Q: The target is a nitroreductase domain-containing protein from Eubacteriales, with this sequence: MNQTIEVILKRKGTMSYTSQQICESDMEIIISAGIAGPTARNLQTRHFTIVQNKELLQQIDNGVRILMGAPTEYNALYGAPSLIITSAPIENAPFADQDCAAAVENMSLAATSLGLGSRYVVSPTRFIESEAGKTVQQALGIPQGYRCVACLIVGYDADPSQTPVSRNMDVVNYVK

The starting design is a 77-residue minibinder: DDDEFDEEFRGLSRDELAEYVAAYFEAFEAEEARGELSDEERAFLAFVLAAYFDGDGDDPYDTLFFIYRKLYRFFFR

Structure prediction before any mutation:
């Protein structure tokens, strides 16, 4: 049994988090995994913003809710205490989406290996890039000329009975 | 109104909601491919896409229900 394969197969999009913040050493491991992801032509231009400030997290959650017209009980961050935003240059980065997705998936696997929950989320990027999100975007320190691409929320899983989604195995053919 | 919609459709299962949301999304993409969407409609689609693509597509029931209500109202009023 390969421990890496076990982590890959048990990864899930965790839907419920405790308020407990992950420790600094675990976050460093997660970010290192994201940075280790491949990039087109090895350009490595993607940027990582780690948001652990409760007030900013609440502003992002509120911003998504308001922008979508969602009910007051909607929580875009699922109560997670940490949000990792990946961003990339707007210009001259035709594979920015792929570069960020690879980083986010690596980080999700690292979080799973550490016994943490995580979830790939996109709605924060829509708020941060909107007119309503300009003040928050500036507070986040995202580089000029960059756009938010994809995010990972991370924290302690509040519902460990949640299982991974079933996987469609009928998507493979061999050419031998 | 939301109360009338909720009374009629709250009986849907999570799987039924997911199926209907996917069907409306396909309809939206077809209109986009034909160039039939206005700028306002395209902005609305970008929103729904962001909410729909969170996680492994296993959004909580209330999230799917909210998305379904937004899409339903877009297409039927």

Where do the two meet?

A: The binder's third and fourth helices gather around target Leu67, Met68 and the loop that follows. Between those helices runs an acidic binder loop. Its Asp54 and Gly55 hydrogen-bond to the target backbone, Asp56 forms a salt bridge with target Arg11, and Asp58 and Asp59 pair with target Arg119. Every structure and binding effect here is computed rather than measured.

Q: Each step mutates the baseline, the best binder so far. Can the variant with D39R and F47V out-bind the starting design?

A: Yes, it is predicted to, and it becomes the baseline. Both positions lie in the third helix. Asp39 has no steady partner, whereas Arg39 forms a salt bridge with target Glu131. Phe47 rests on target Leu67 alone, but the smaller Val47 also reaches target Val64, Met68 and Arg126. Binder Phe44 and Val48 now meet Met68 too, though a few contacts elsewhere go, including binder Lys70's hydrogen bond. The helix may seat more closely, but neither mutation can take sole credit.

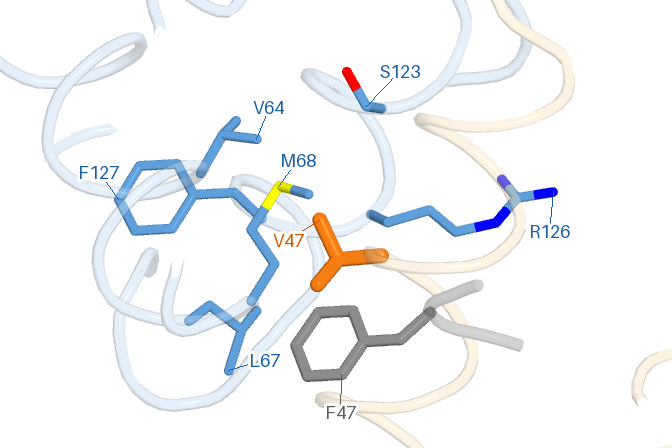
F47V among target Val64, Leu67, Met68 and Arg126, with the old side chain gray, the new one orange and target residues blue. Only one of the repeated predictions is pictured each time, with dashes for its possible hydrogen bonds; some don't hold up in repeat predictions, and the text doesn't count them.

Q: How do F44Y and K70Q alter the way the binder recognises the target?

A: Predicted recognition improves, and both are kept. Tyr44 lies against target Met68 just as phenylalanine does. In the fourth helix, Lys70 only leans on target Gly69, while Gln70, with its neutral amide, hydrogen-bonds to the Met68 backbone. Binder Asp59 also settles against target Tyr78. The two mutations' contributions cannot be separated.

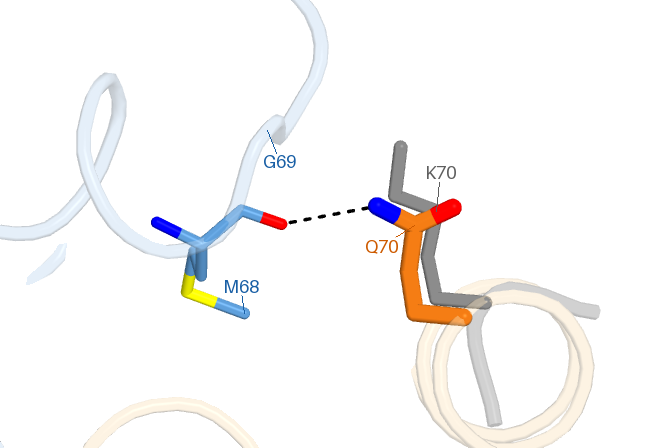
K70Q beside target Met68 and Gly69.

Q: Would V48G disrupt binding to the target?

A: Yes, predicted binding is severely disrupted, so Val48 stays. Valine touches target Met68, and with glycine no reliable bound arrangement emerges. Glycine removes a hydrophobic side chain and tends to loosen helices, and either effect could be responsible.

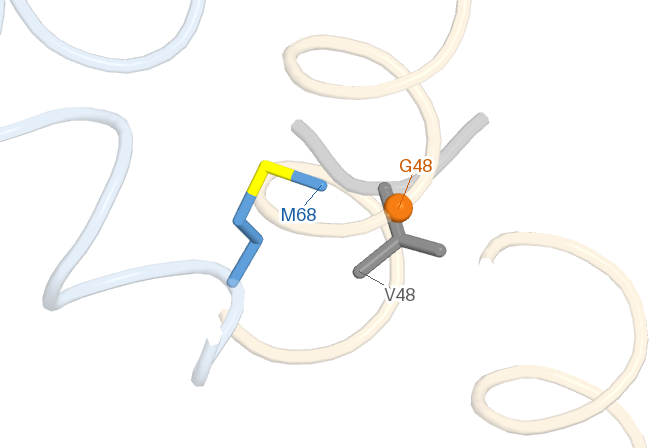
V48G overlaid on the baseline's pose, beside target Met68.

Q: What's the verdict on A46G?

A: Neutral. Computed binding is about the same, and the baseline stands. Binder Ala46 rests against target Arg126, which Gly46 only grazes. That methyl contact seems to matter little, and the helix apparently tolerates glycine here.

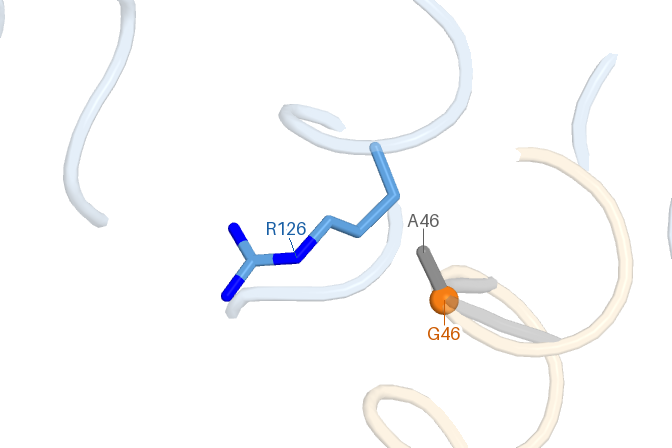
A46G beside target Arg126.

Q: Can a variant with G55S, D56A and I67R out-bind the baseline?

A: No, it is predicted to fall far short, with no convincing placement on the target. In the baseline, Gly55 bonds backbone to backbone with target Tyr120, while Asp56 engages target Arg11, Gly13 and Val165. Alanine cannot keep the salt bridge, and serine may strain the loop. Ile67 only brushes target Met68, but arginine would bring charge near that greasy side chain. Any of the three could be at fault.

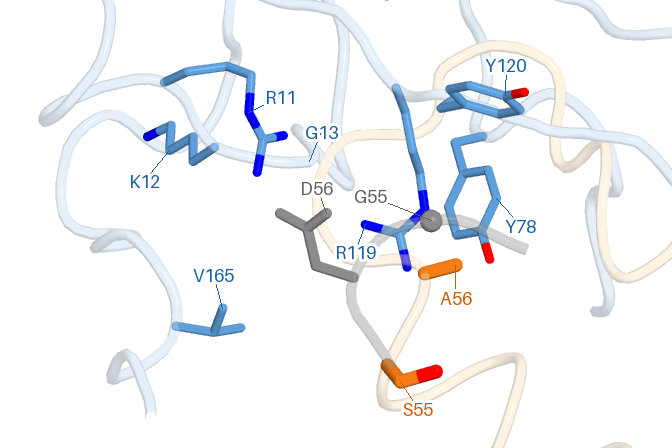
G55S and D56A overlaid on the baseline's pose, near target Arg11, Gly13, Tyr120 and Val165.

Q: How does G57Q change recognition?

A: Modelled recognition worsens sharply, and the mutation is dropped. Binder Gly57 scarcely reaches target Arg119, and Gln57 has no lasting contact. The losses are next door: Gly55's bond to target Tyr120, and Asp56's bonds to target Arg11 and Gly13. Glycine probably permits a backbone turn that positions its neighbours.

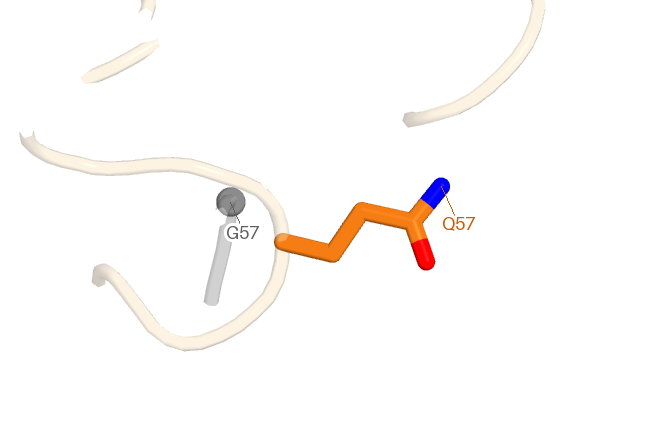
G57Q in the binder, with no target residue close enough to draw.

Q: Would A51E with D59H disrupt binding?

A: Yes, heavily, in the prediction. Binder Ala51 touches target Met68, and Glu51 keeps that contact while adding hydrogen bonds to target Tyr74 and Ser123. But His59 gives up Asp59's salt bridge to target Arg119 and hydrogen bond to target Tyr78, and binder Ala43, Ala46 and Asp54 each lose a contact. New hydrogen bonds need not repay such losses, and neither mutation is kept.

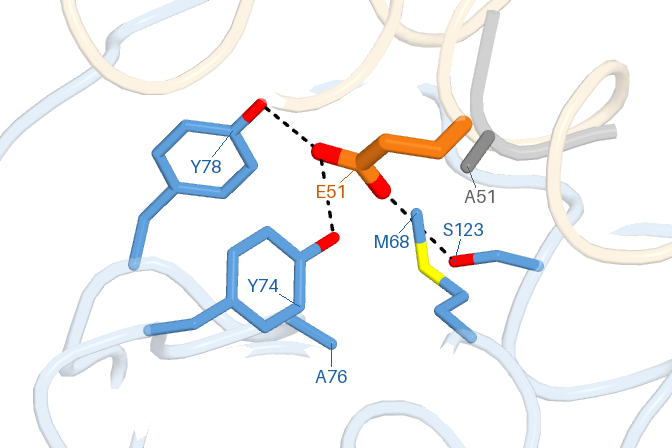
A51E among target Met68, Tyr74, Tyr78 and Ser123.

Q: What's the verdict on A43G plus V47K?

A: Unfavourable, with far weaker predicted binding and no dependable model of the complex. Binder Ala43 sits on target Leu67, and Val47 nestles among target Val64, Leu67, Met68 and Arg126. Lysine would put a positive charge into a mostly hydrophobic patch beside an arginine. That is a plausible cause, though the glycine may contribute.

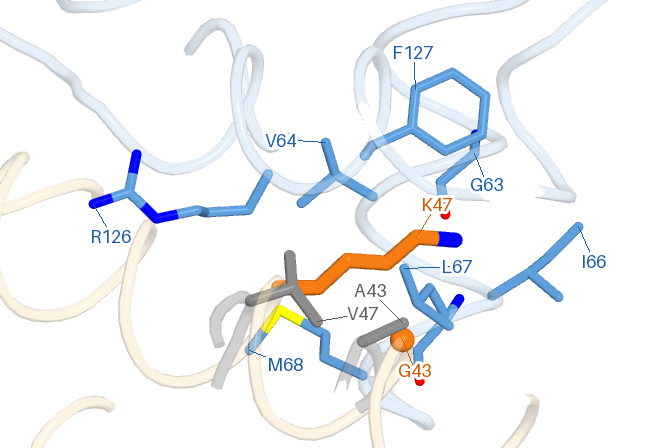
A43G and V47K overlaid on the baseline's pose, near target Val64, Leu67, Met68 and Arg126.

Q: Can A43S with Q70M beat the baseline?

A: No, its computed binding falls short. Ser43 only skims target Leu67 and Ser130, where alanine sits firmly on Leu67. Met70 touches target Met68 and Gly69 but lacks glutamine's hydrogen bond to the backbone. Either exchange might account for the decline.

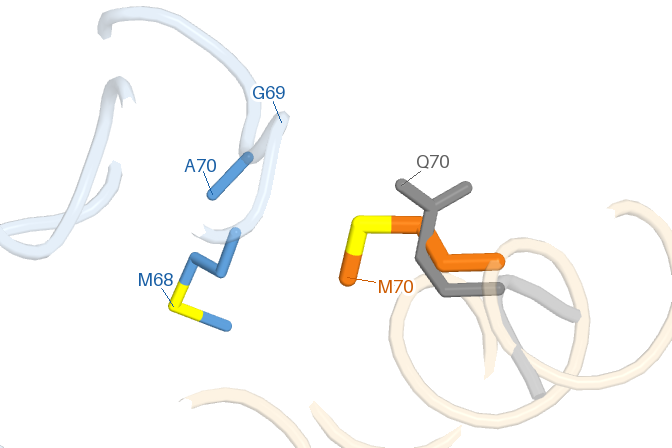
Q70M beside target Met68, Gly69 and Ala70.

Q: How do Y44F and F66Y affect recognition?

A: Recognition is predicted to worsen, so both are discarded. Binder residue 44 touches target Met68 with or without its hydroxyl. The visible change is in the fourth helix, where Phe66 spans target Met68 through Pro71 and Tyr66 retains only Pro71. A hydroxyl may fit poorly against that loop, although this step does not isolate it.

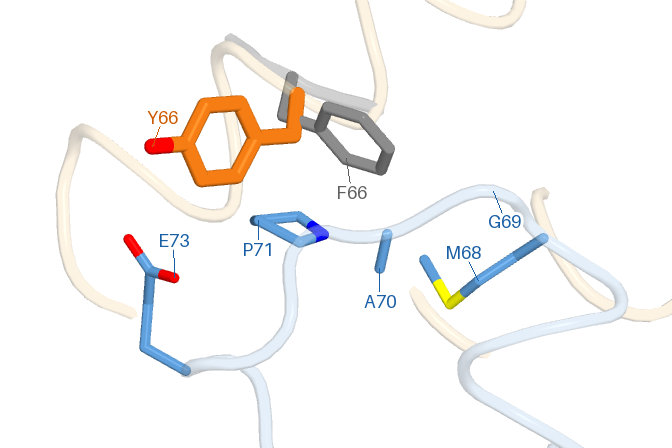
F66Y beside target Met68, Gly69, Ala70 and Pro71.

Q: Would V48L disrupt binding?

A: No, it enhances predicted binding and joins the baseline. Both side chains contact target Met68, and binder Gln70 actually loses its hydrogen bond, so the contacts alone don't explain the gain. Leucine reaches farther and favours helices more than valine, which may improve the fit.

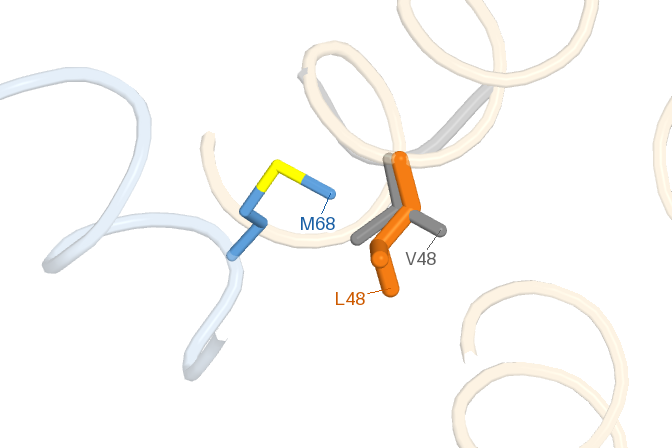
V48L beside target Met68.

Q: What's the verdict on V47I, L48F and A51T together?

A: Strongly unfavourable for predicted binding, with no trustworthy docked position. Binder Val47, Leu48 and Ala51 all press on target Met68, and each replacement is bulkier. Enlarging all three probably overcrowds the patch, though any one might be tolerated alone.

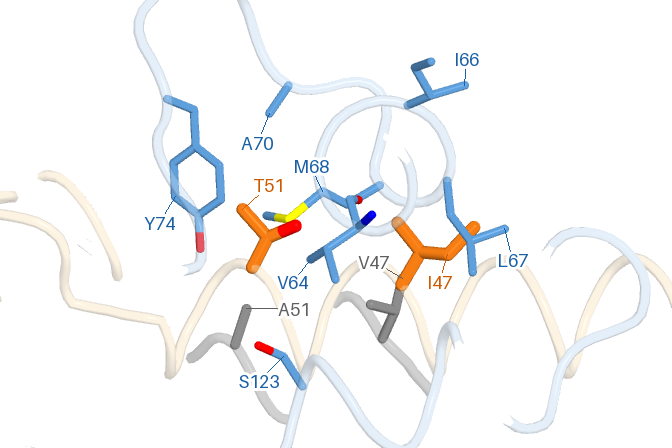
V47I and A51T overlaid on the baseline's pose, near target Val64, Leu67, Met68 and Tyr74.

Q: Can the variant with D54E, T63D and L71F out-bind the baseline?

A: No, it falls far short in the prediction and finds no well-defined binding position. In the baseline, Asp54 hydrogen-bonds to target Val122 and Ser123, Thr63 lies against target Tyr74, and Leu71 has no regular target contact. The mutations lengthen an anchoring side chain, put charge beside an aromatic ring and add bulk to the fourth helix. Which matters most is unclear.

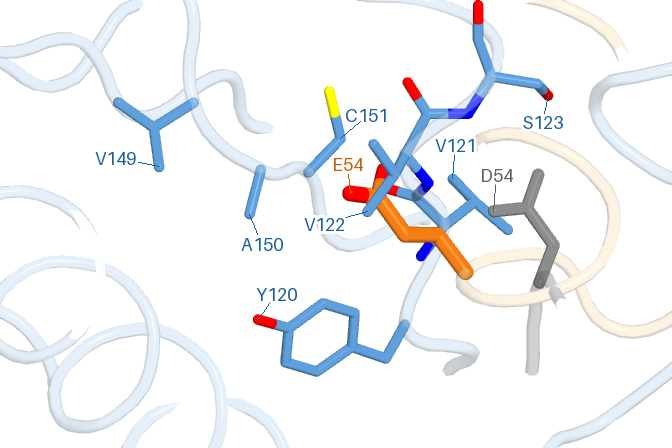
D54E overlaid on the baseline's pose, near target Tyr120, Val121, Val122 and Ser123.

Q: How do A43E, A46S and D54E alter recognition?

A: Modelled recognition improves, and all three carry forward. Glu43 trades alanine's contact with target Leu67 for one with target Ser130 and a hydrogen bond to the target Glu131 backbone. Ser46 loosens the contact with target Arg126, which binder Ala50 now meets. Glu54 preserves aspartate's hydrogen bonds to target Val122 and Ser123. The new reach of Glu43 may help, but it isn't isolated. Glutamate at 54 is evidently acceptable in this company, which suggests that the previous loss involves T63D or L71F.

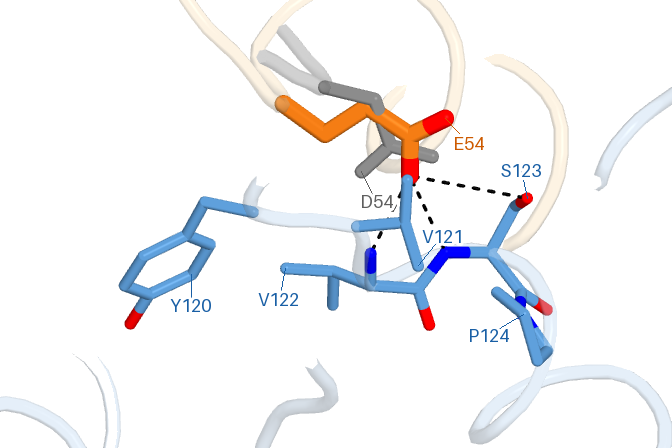
D54E beside target Val121, Val122 and Ser123.

Q: Would D59P disrupt binding?

A: Yes, computed binding drops steeply, so Asp59 stays. Its carboxylate links target Tyr78 and Arg119, whereas proline makes neither bond and hardly reaches Arg119. Proline may also constrain the binder's loop unfavourably.

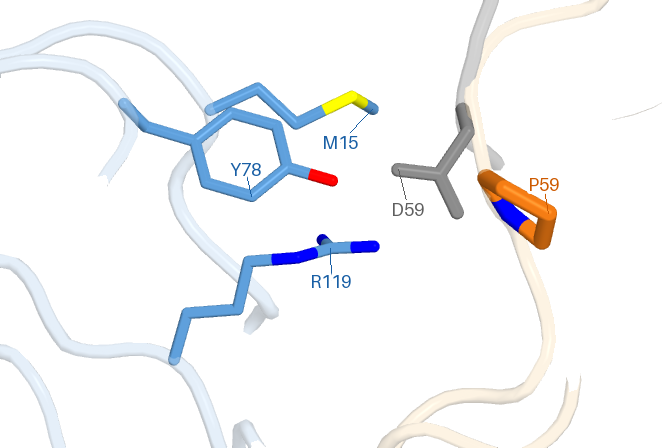
D59P near target Met15, Tyr78 and Arg119.

Q: And the verdict on D59P paired with E26R?

A: Unfavourable, with much weaker binding expected. Binder position 26, in the second helix, makes no steady target contact with either charge. Pro59 loses its hold on the target, and neighbouring Asp58 lets go of target Met15, Arg119 and Val165. The charge reversal offers no apparent rescue.

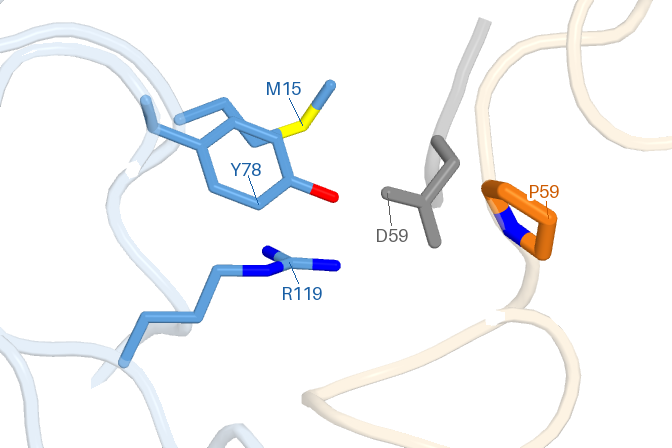
D59P in the E26R variant, with target Met15, Tyr78 and Arg119.

Q: Can the E40A variant out-bind the baseline?

A: No, the prediction is roughly a tie, and Glu40 stays. Although it belongs to the binder's third helix, neither glutamate nor alanine there engages the target consistently, which probably explains the indifference.

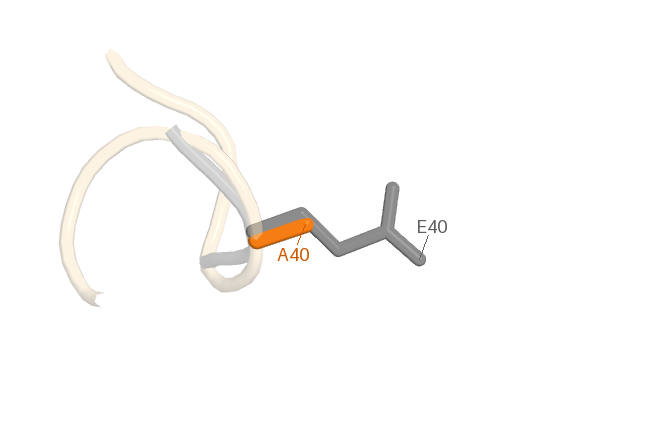
E40A in the binder, with no target residue near enough to show.

Q: How do E26R, D59P and T63D together change recognition?

A: Predicted recognition worsens, and none is kept. Arg26 still has no target partner, and Asp63 lies on target Tyr74 as threonine does. Pro59 again forfeits the bonds to target Tyr78 and Arg119. Binder Gly55 loses its bond to target Tyr120, while Asp56 leaves target Val165 and gains contacts with target Gly13, Arg119 and Tyr120. That rearrangement might explain why the loss is milder than with D59P alone.

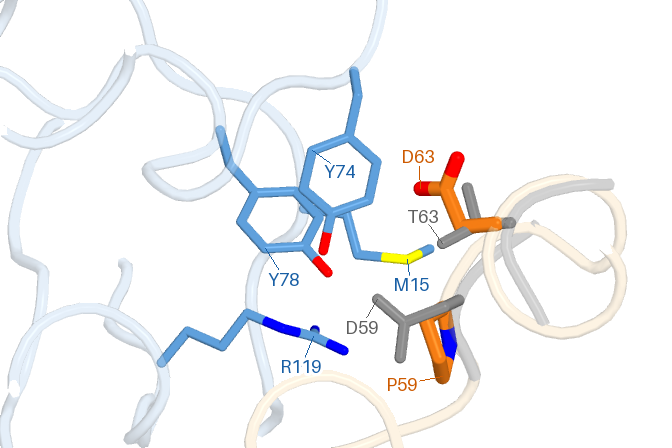
D59P and T63D near target Met15, Tyr74, Tyr78 and Arg119.

Q: Which design comes out best overall?

A: The one carrying D39R, A43E, F44Y, A46S, F47V, V48L, D54E and K70Q. It is predicted to bind far better than the start, with a confidently modelled interface. Its sequence is: DDDEFDEEFRGLSRDELAEYVAAYFEAFEAEEARGELSREEREYLSVLLAAYFEGDGDDPYDTLFFIYRQLYRFFFR

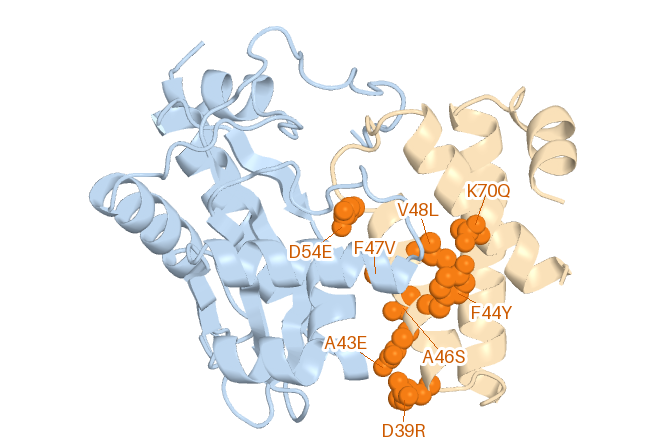
The whole final complex, with the target pale blue, the binder pale orange and side chains that differ from the start as orange spheres.

Q: So what does this target want from a binder?

A: The predictions favour a snug hydrophobic cradle around target Leu67 and Met68. On the binder, that means compact valine at 47, leucine at 48, small alanine at 51, an aromatic ring at 44 and isoleucine at 67, with Phe66 covering the adjoining target loop. Leucine at 48 is the only gain shown by a single mutation.

They also favour an acidic binder loop: aspartate or glutamate at 54 for target Val122 and Ser123, Asp56 for target Arg11, and Asp58 and Asp59 for target Arg119, with glycines at 55 and 57. At the edge, long polar side chains at binder 39 and 43 can reach target Ser130 and Glu131, while binder 40 and 46 look tolerant.

They disfavour stripping the side chain from 48, or replacing Gly57 or Asp59. Less certainly, because those mutations come in groups, they also disfavour positive charge at 47, tyrosine at 66 and too much bulk around target Met68.